The target is a TGS domain-containing protein from Desulfuromonadia, possibly just one domain of it.

Target sequence: MQVRVKLVGVFKIDRFRQEMCDYPEGITVMEVARQLGLSEKILGIALINGVHSGFDSILQDGDDLTLMPILEGG

Starting minibinder: GLDALADRFLEAFADQFADLAEDYVEDNGAEDGEVTPEDLRDFLVENGIFRAMIAQELRRYPELTESEREEVISLFRERAEDLFEEIFARLQQ

Co-folded model of the target and the binder:
């Protein structure tokens, strides 16, 4: 299934701003983040079709996913 | 006080707000370019995004009361609107 993935802030560095990605059915937001090599420690906000969603949310074909880090540090 | 904290959060998230604004305009302004800073603010308010953005950072300030946390969120939201006006002005040039 296809998901349009949009990356915000430092997540874009050495990756992309937005790209159509192909994933297995039933994949969660957290699993997508892991496949992209994003640090779970700074994973802040996920939007699915503009709606603030949990990282355990399951993605559907044609979804628009935005991933945004928390502030670095800590 | 709380004003300075809200400003610090706004500065820390400024790049992320710019990215969100650009994506919002690209997704919603393609038909006729009628998106406004108020549209983005309302979208973020309806989805609880302002609260979500600083909720994790506010955990680093355990001394704040619930009332103080609500005030910081409110100040953060108010000042982000001014930033959106600046960002949208740049995007429309």
């Amino acid at each position: 299934m296809q998901v349009r993935v949009k990356l915000v802030g430092v997540f874009k560095i050495d990756r992309f701003r937005q790209e159509m990605c192909d994933y297995p059915e039933g994949i969660t937001v957290m699993e997508v983040a892991r496949q992209l090599g994003l640090s779970e420690k700074i994973l802040g906000i996920a939007l699915i079709n503009g709606v603030h969603s949990g990282f355990d949310s399951i993605l559907q074909d044609g979804d628009d996913l935005t991933l945004m880090p928390i502030l670095e540090g800590g | 006080g709380l004003d300075a904290l809200a400003d610090r959060f706004l500065e820390a998230f400024a790049d992320q707000f710019a990215d969100l604004a650009e994506d919002y305009v690209e997704d919603n302004g393609a038909e006729d370019g009628e998106v406004t800073p108020e549209d983005l603010r309302d979208f973020l308010v309806e989805n609880g995004i302002f609260r979500a953005m600083i909720a994790q950072e506010l955990r680093r300030y355990p001394e704040l009361t619930e009332s103080e946390r609500e005030e910081v969120i409110s100040l953060f939201r108010e000042r982000a609107e001014d930033l959106f006006e600046e960002i949208f002005a740049r995007l429309q040039q």

Every structure and binding change here is a computer model's prediction, not an experimental observation.

The first candidate makes two replacements in the binder's third helix: I49P, where isoleucine rests against target L47 and H52, and E57Q, where glutamate touches target L71. Is it predicted to strengthen or weaken binding relative to the incumbent, the best design so far? It is predicted to weaken it, so the starting design stays. No reliable bound structure emerges. Proline may distort the helix, though either replacement could be responsible.

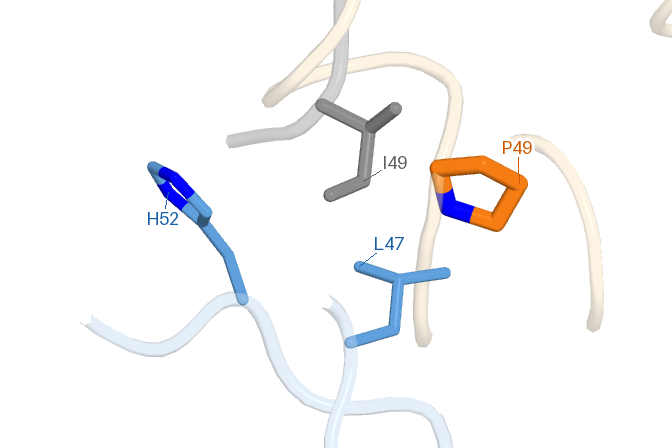
I49P is shown with target L47 and H52, with the old side chain gray, the new one orange and target residues blue. Each close-up shows one of several predicted models, with close polar atoms joined by dashes; the text follows the consensus of the predictions, so the two can differ.

In the binder's first helix, E26 forms a salt bridge with target R17 and a hydrogen bond with Q18; in its second, F43 lies against target G50. Does E26R with F43Y disrupt association? Yes, association is predicted to suffer, and the model cannot place the binder with confidence. Arginine facing arginine would turn attraction into repulsion, although the tyrosine's added hydroxyl may also matter.

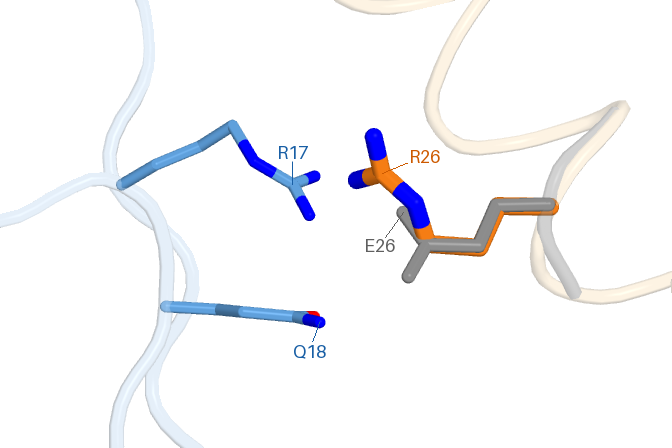
E26R is overlaid on the incumbent's pose near target R17 and Q18.

Binder Q16, in the first helix, nestles against target V8, M68 and P69 and hydrogen-bonds to the P69 backbone. Binder Q56, in the third, touches target I70. Is the Q16F, Q56A variant worse at binding than the incumbent? Yes, it is predicted to be worse, with an uncertain placement. Neither new side chain can form hydrogen bonds, and losing the one to P69 is a plausible cost.

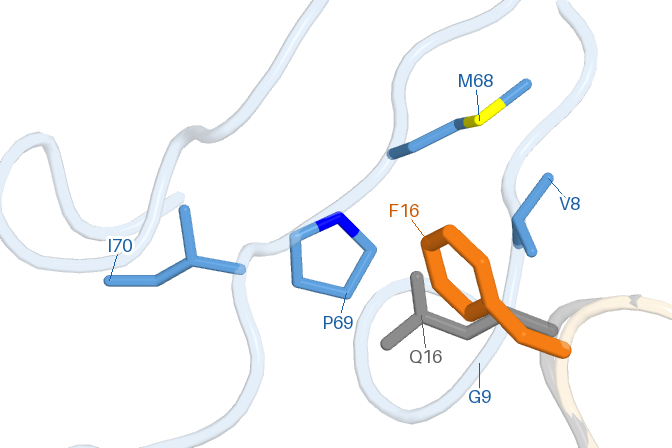
Q16F is shown with target V8, G9, M68, P69 and I70.

Q16R alters the same glutamine, while D23E lengthens a first-helix aspartate that pairs with target R17. Should this candidate be prioritized when choosing binders to make? No, predicted binding falls sharply, and no dependable complex is found. Glutamate keeps the charge but shifts its position, and arginine may be too long and charged for the largely nonpolar patch around target V8 and M68.

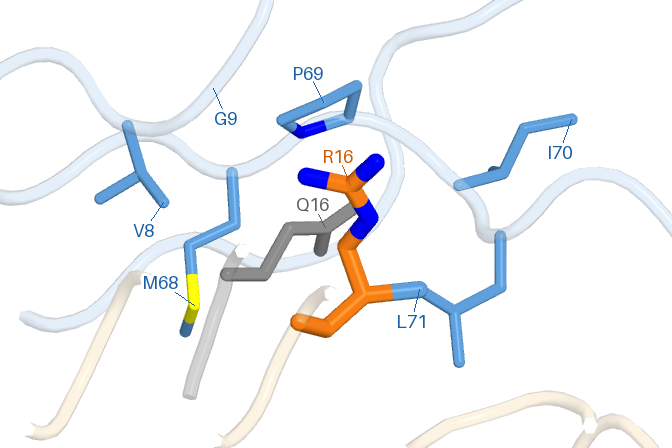
Q16R is shown with target V8, G9, M68, P69, I70 and L71.

Binder N47, in the second helix, only grazes target G50, V51 and H52, while M53, in the third, sits against target I45 and M68. Would ordering N47Y with M53W give a better binder? No, a much worse one is expected. Its position on the target is unresolved, but two large rings could crowd places that suit smaller side chains.

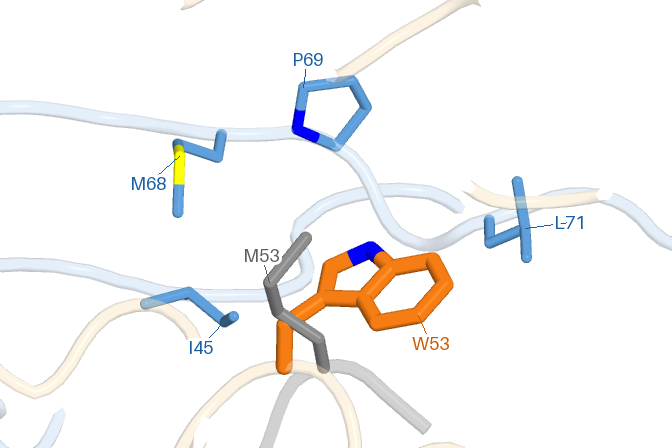
M53W is shown with target I45, M68, P69 and L71.

Q56N shortens the binder glutamine beside target I70, and R60K replaces a third-helix arginine that brushes target G73. Is this pair predicted to strengthen or weaken binding? Neither; predicted binding stays about the same, and the incumbent remains. N56 hydrogen-bonds to the target backbone at G44, while K60 and binder E57 do so at L71. Binder A52 takes over from I49 against target H52. These conservative replacements seem to rearrange contacts without a net benefit.

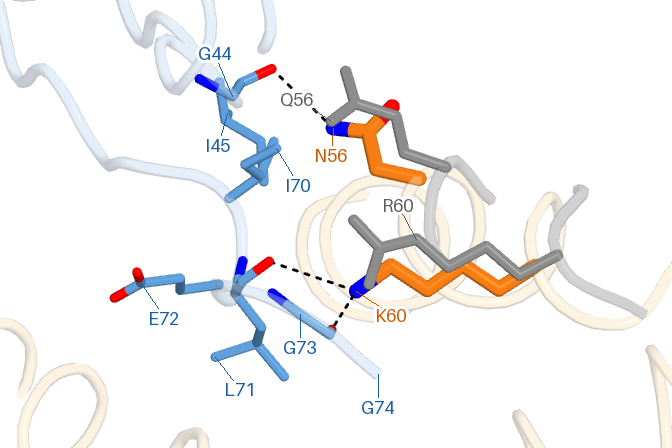
R60K and Q56N are shown with target G44, I45, I70, L71, E72, G73 and G74.

A12I enlarges a first-helix alanine touching target L71, and E26A trims the glutamate that engages target R17 and Q18. Do they disrupt association? Yes, the model predicts severe disruption and offers no trustworthy arrangement. Alanine cannot keep either polar link, and branched isoleucine may fit poorly beside L71; their effects cannot be separated.

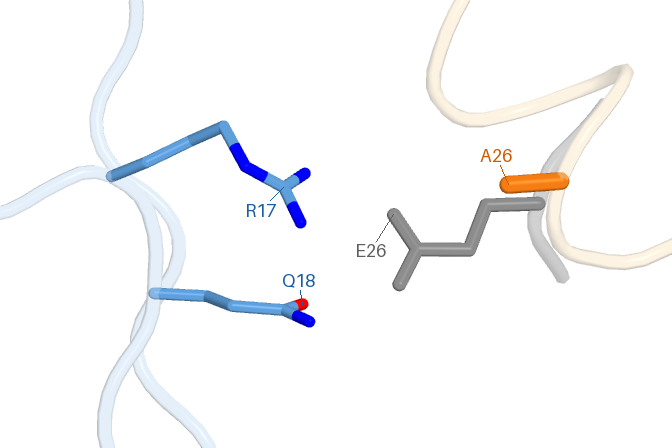
E26A is overlaid on the incumbent's pose near target R17 and Q18.

Binder D27, in the first helix, forms salt bridges with target R4 and K6 but also lies near the like-charged D64. D27Y comes with E57I, at the glutamate touching target L71. Is this variant worse at binding than the incumbent? Yes, it is predicted to be far worse, with no convincing docked structure. Losing the salt bridges may outweigh any relief from repulsion, though the isoleucine's share is unknown.

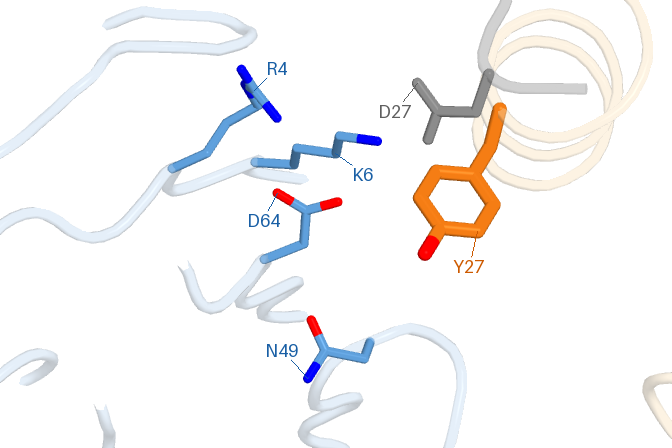
D27Y is shown with target R4, K6, N49 and D64.

D27N keeps the shape of that aspartate but removes its charge, and A12G removes the binder methyl group beside target L71. Does this candidate deserve priority? No, binding is predicted to fall, and the complex is uncertain. Both candidates that neutralize binder position 27 lose, which suggests, without proving, that target R4 and K6 favor an acidic partner.

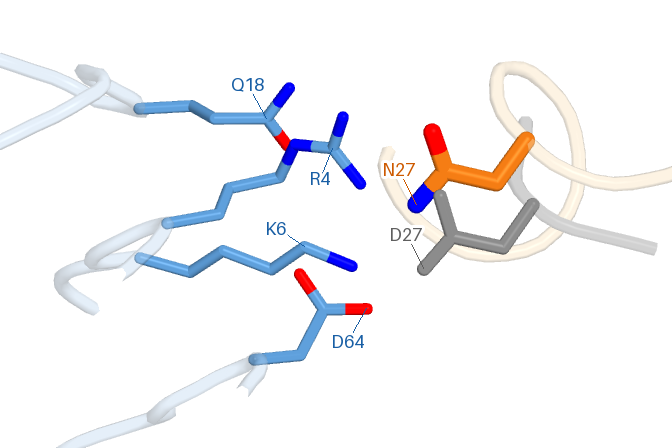
D27N is shown with target R4, K6, Q18 and D64.

L20N replaces a first-helix leucine resting on target M68, and D23H replaces the aspartate paired with target R17. Would ordering this variant give a better binder? No, the prediction is for a much poorer one, without a settled binding position. Polar asparagine is probably a poor partner for methionine, and histidine may not make up for the lost salt bridge.

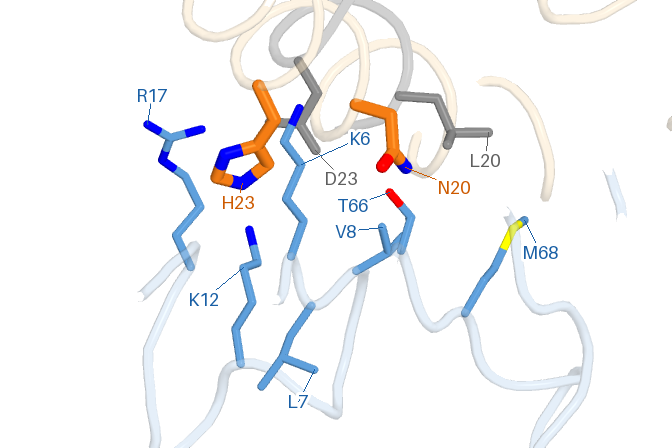
L20N and D23H are overlaid on the incumbent's pose near target K6, L7, V8, K12, R17, T66 and M68.

D23F changes the same partner of target R17, and E57I again replaces the glutamate against target L71. Is the pair predicted to strengthen or weaken binding? It is predicted to strengthen it greatly, and this candidate becomes the incumbent. F23 lies across target K6, R17 and Q18, while binder E22 picks up a salt bridge with R17. I57 only skims target L71, but binder F9 now meets that leucine, and binder N47 settles against target G50. Binder E26, I49 and M53 lose their links to target Q18, H52 and I45, respectively.

The ring probably suits the long carbon stretches of lysine and arginine while neighboring acids satisfy the charges. That makes D23F the likelier contributor, although neither replacement is tested alone.

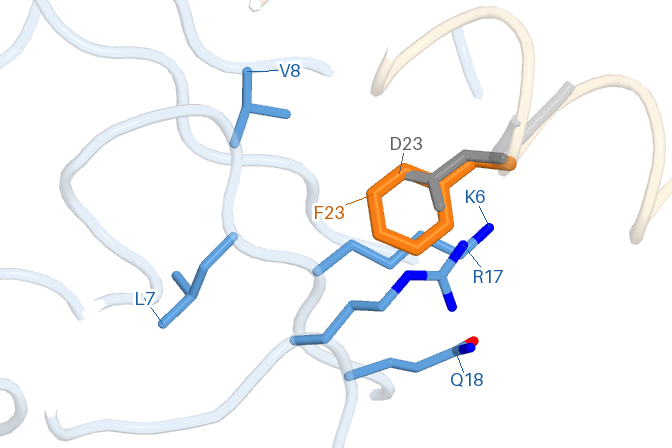
D23F is shown with target K6, L7, V8, R17 and Q18.

In the new incumbent, binder Q56 touches target L71 and hydrogen-bonds to its backbone, while D82, in the fourth helix, has no lasting target contact. Does Q56A with D82P disrupt association? Yes, weaker association is predicted. A56 touches target I70 instead, and P82 makes no stable contact. Binder F9 and F13 lose target L71 and N47 loses G50, despite added contacts with target V8 and M68. The missing hydrogen bond, or a helix strained by proline, could be the cause.

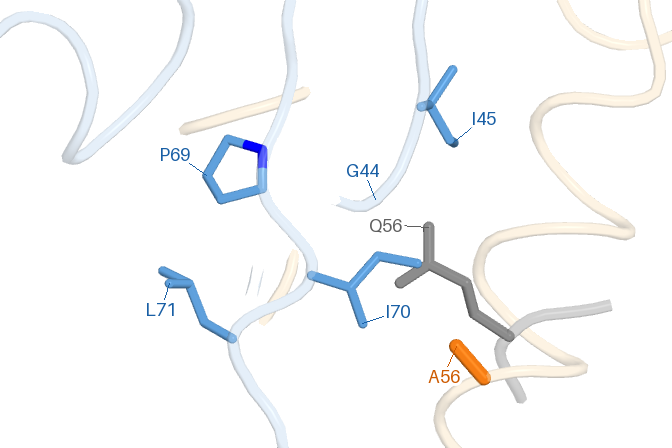
Q56A is shown with target G44, I45, P69, I70 and L71.

Binder N47 now touches target G50 and V51 and shares a backbone-to-backbone hydrogen bond with H52. Binder R60 leans on target L71 and hydrogen-bonds to the E72 backbone. Is the N47L, R60L variant worse at binding than the incumbent? Yes, far worse by prediction, and it cannot be placed reliably. Leucine cannot reproduce arginine's hydrogen bond, and at position 47 it might disturb the backbone's close approach to the target.

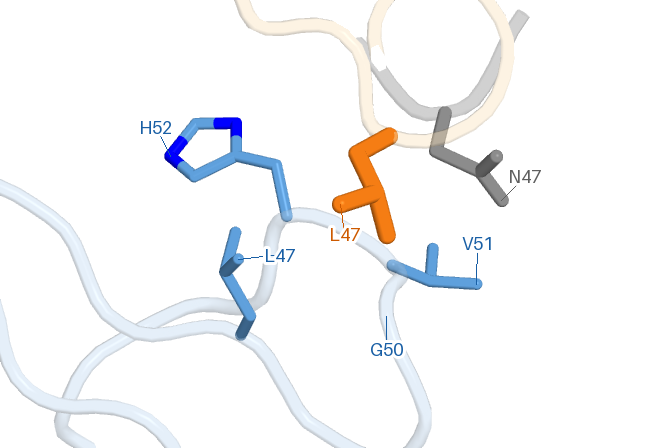
N47L is overlaid on the incumbent's pose near target L47, G50, V51 and H52.

In the binder's first helix, F9 touches target L71, while D19 contacts target V8, hydrogen-bonds to the G9 backbone and forms a salt bridge with K12. Should F9M with D19Y be prioritized? No, predicted binding drops. M9 has no steady contact. Y19 lies against target V8, G9 and K12 and hydrogen-bonds to K12, but the salt bridge and backbone bond are gone. Binder M53 regains target I45, while Q16 and Q56 ease away from target P69 and L71. The new packing apparently cannot repay these losses.

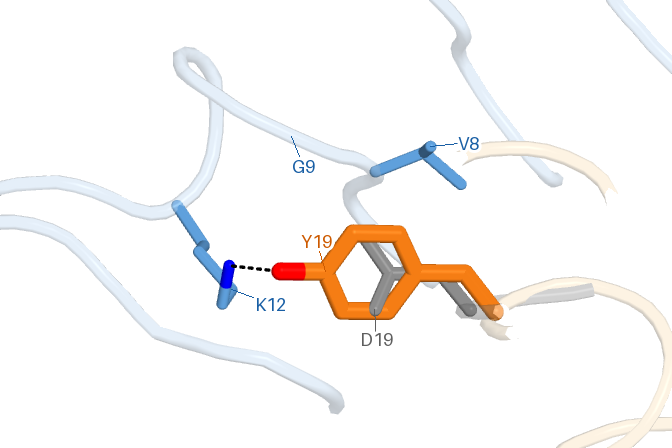
D19Y is shown with target V8, G9 and K12.

D19L puts a nonpolar side chain at that same aspartate, and I57V shortens the binder isoleucine skimming target L71. Would ordering this candidate give a better binder? No, a far weaker one is expected, with no credible bound structure. Since I57 contributes little contact, the likelier cause is leucine's inability to engage target K12 and the G9 backbone.

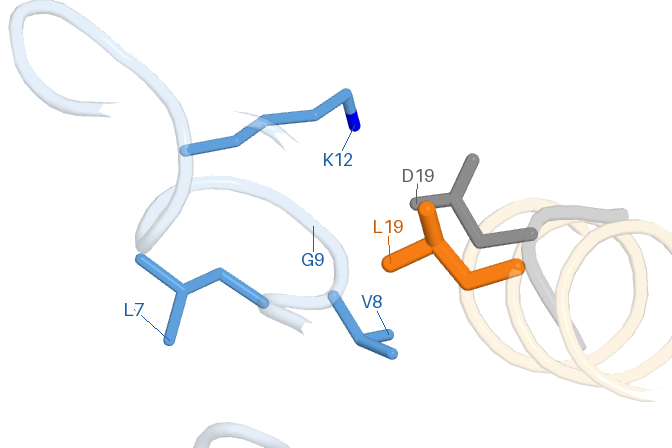
D19L is overlaid on the incumbent's pose near target L7, V8, G9 and K12.

G1S changes the binder's first residue, which has no steady target contact, and A12G shrinks an alanine now only grazing target L71. Are they predicted to strengthen or weaken binding? They are predicted to strengthen it, and both pass into the new incumbent. S1 makes no lasting contact and G12 still just brushes L71, so contacts do not explain the gain. With A12G tolerated here, D27N looks more suspect in their earlier pairing, although the surrounding sequence differs.

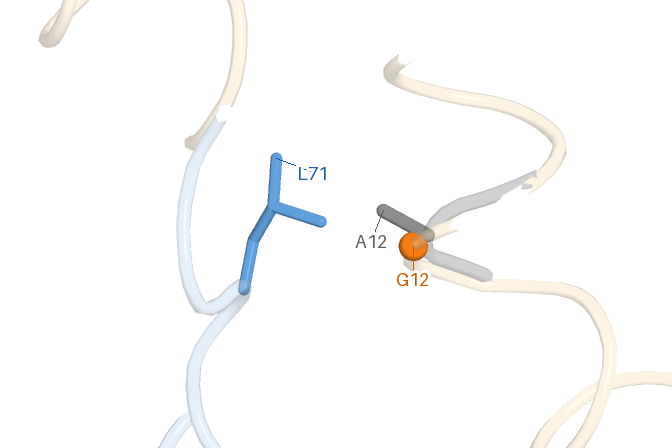
A12G is shown with target L71.

L10A, in the binder's first helix, and V35P, in a binder loop, replace residues that have no consistent contact with the target. Do they disrupt association? No, association is predicted to improve, and this candidate takes over as the incumbent. Neither new residue engages the target. Proline might stiffen the loop, but the interface itself offers no explanation.

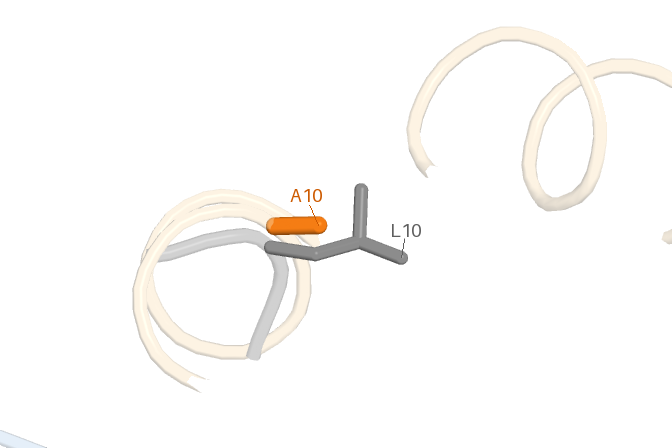
L10A is shown, with no target residue close enough to be drawn.

Q16H replaces the binder glutamine that touches target V8, M68 and P69 and hydrogen-bonds to the P69 backbone. R77E reverses a fourth-helix charge with no steady target contact. Is this variant worse at binding than the incumbent? Yes, it is predicted to be much worse. H16 keeps all three neighbors but loses the hydrogen bond, and E77 stays out of contact. Binder F9 and R60 lose their packing against target L71, though M53 and I57 gain contacts. Every candidate replacing Q16 loses, suggesting that its amide matters, although each carries a second replacement.

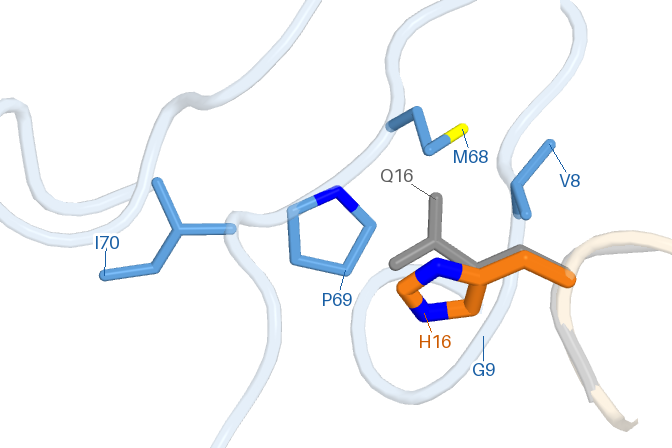
Q16H is shown with target V8, G9, M68, P69 and I70.

D19M replaces the binder aspartate engaging target V8, G9 and K12, and F23M replaces the ring spanning target K6, R17 and Q18. Should this candidate be prioritized? No, predicted binding falls steeply. M19 touches target K6 and V8, and M23 touches K6 and T66. Binder Q16 also loses its hold on target P69, and E26 its salt bridge with target R17. Flexible methionines seem unable to substitute for the charge and ring that position the first helix.

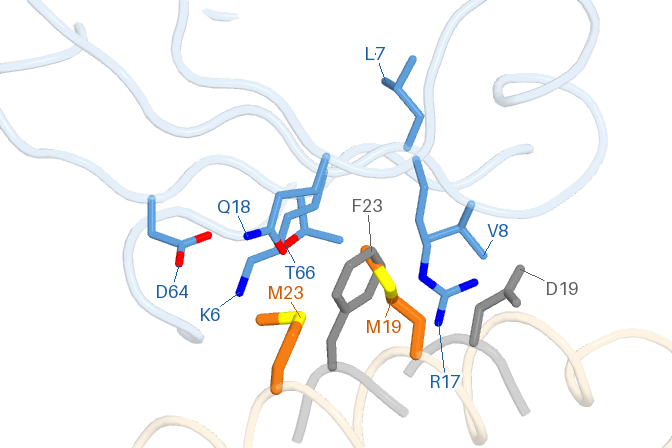
D19M and F23M are shown with target K6, L7, V8, R17, Q18, D64 and T66.

The incumbent is therefore the best design overall. It carries G1S, L10A, A12G, D23F, V35P and E57I, has a confidently modelled interface, and is predicted to bind far better than the starting design.

Final minibinder: SLDALADRFAEGFADQFADLAEFYVEDNGAEDGEPTPEDLRDFLVENGIFRAMIAQILRRYPELTESEREEVISLFRERAEDLFEEIFARLQQ

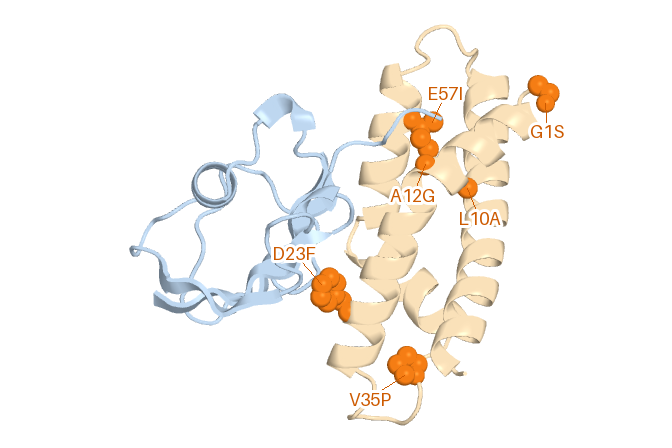
The final complex is shown with the target pale blue, the binder pale orange and side chains that differ from the start as orange spheres.

The predictions favor a first helix that combines nonpolar packing with well-placed polar groups. It needs glutamine at binder position 16 to reach the target's P69 backbone, aspartate at 19 for target G9 and K12, leucine at 20 against target M68, and phenylalanine at 23 across target K6, R17 and Q18. Acids at binder positions 22 and 26 pair with target R17, and another at 27 pairs with target K6.

Around target L71, the model favors binder F9 and F13 against the side chain, with hydrogen-bond donors at binder positions 56 and 60 for the backbone. Binder F43, N47, I49 and A52 complete the interface along target I45, L47 and G50 to H52.

The predictions argue against removing the charge at binder positions 19, 26 or 27, replacing Q16, putting large rings at 47 and 53 together, or introducing proline into helices. Because every candidate pairs two replacements, these preferences remain inferences, with the most consistent support for keeping binder Q16 and D19.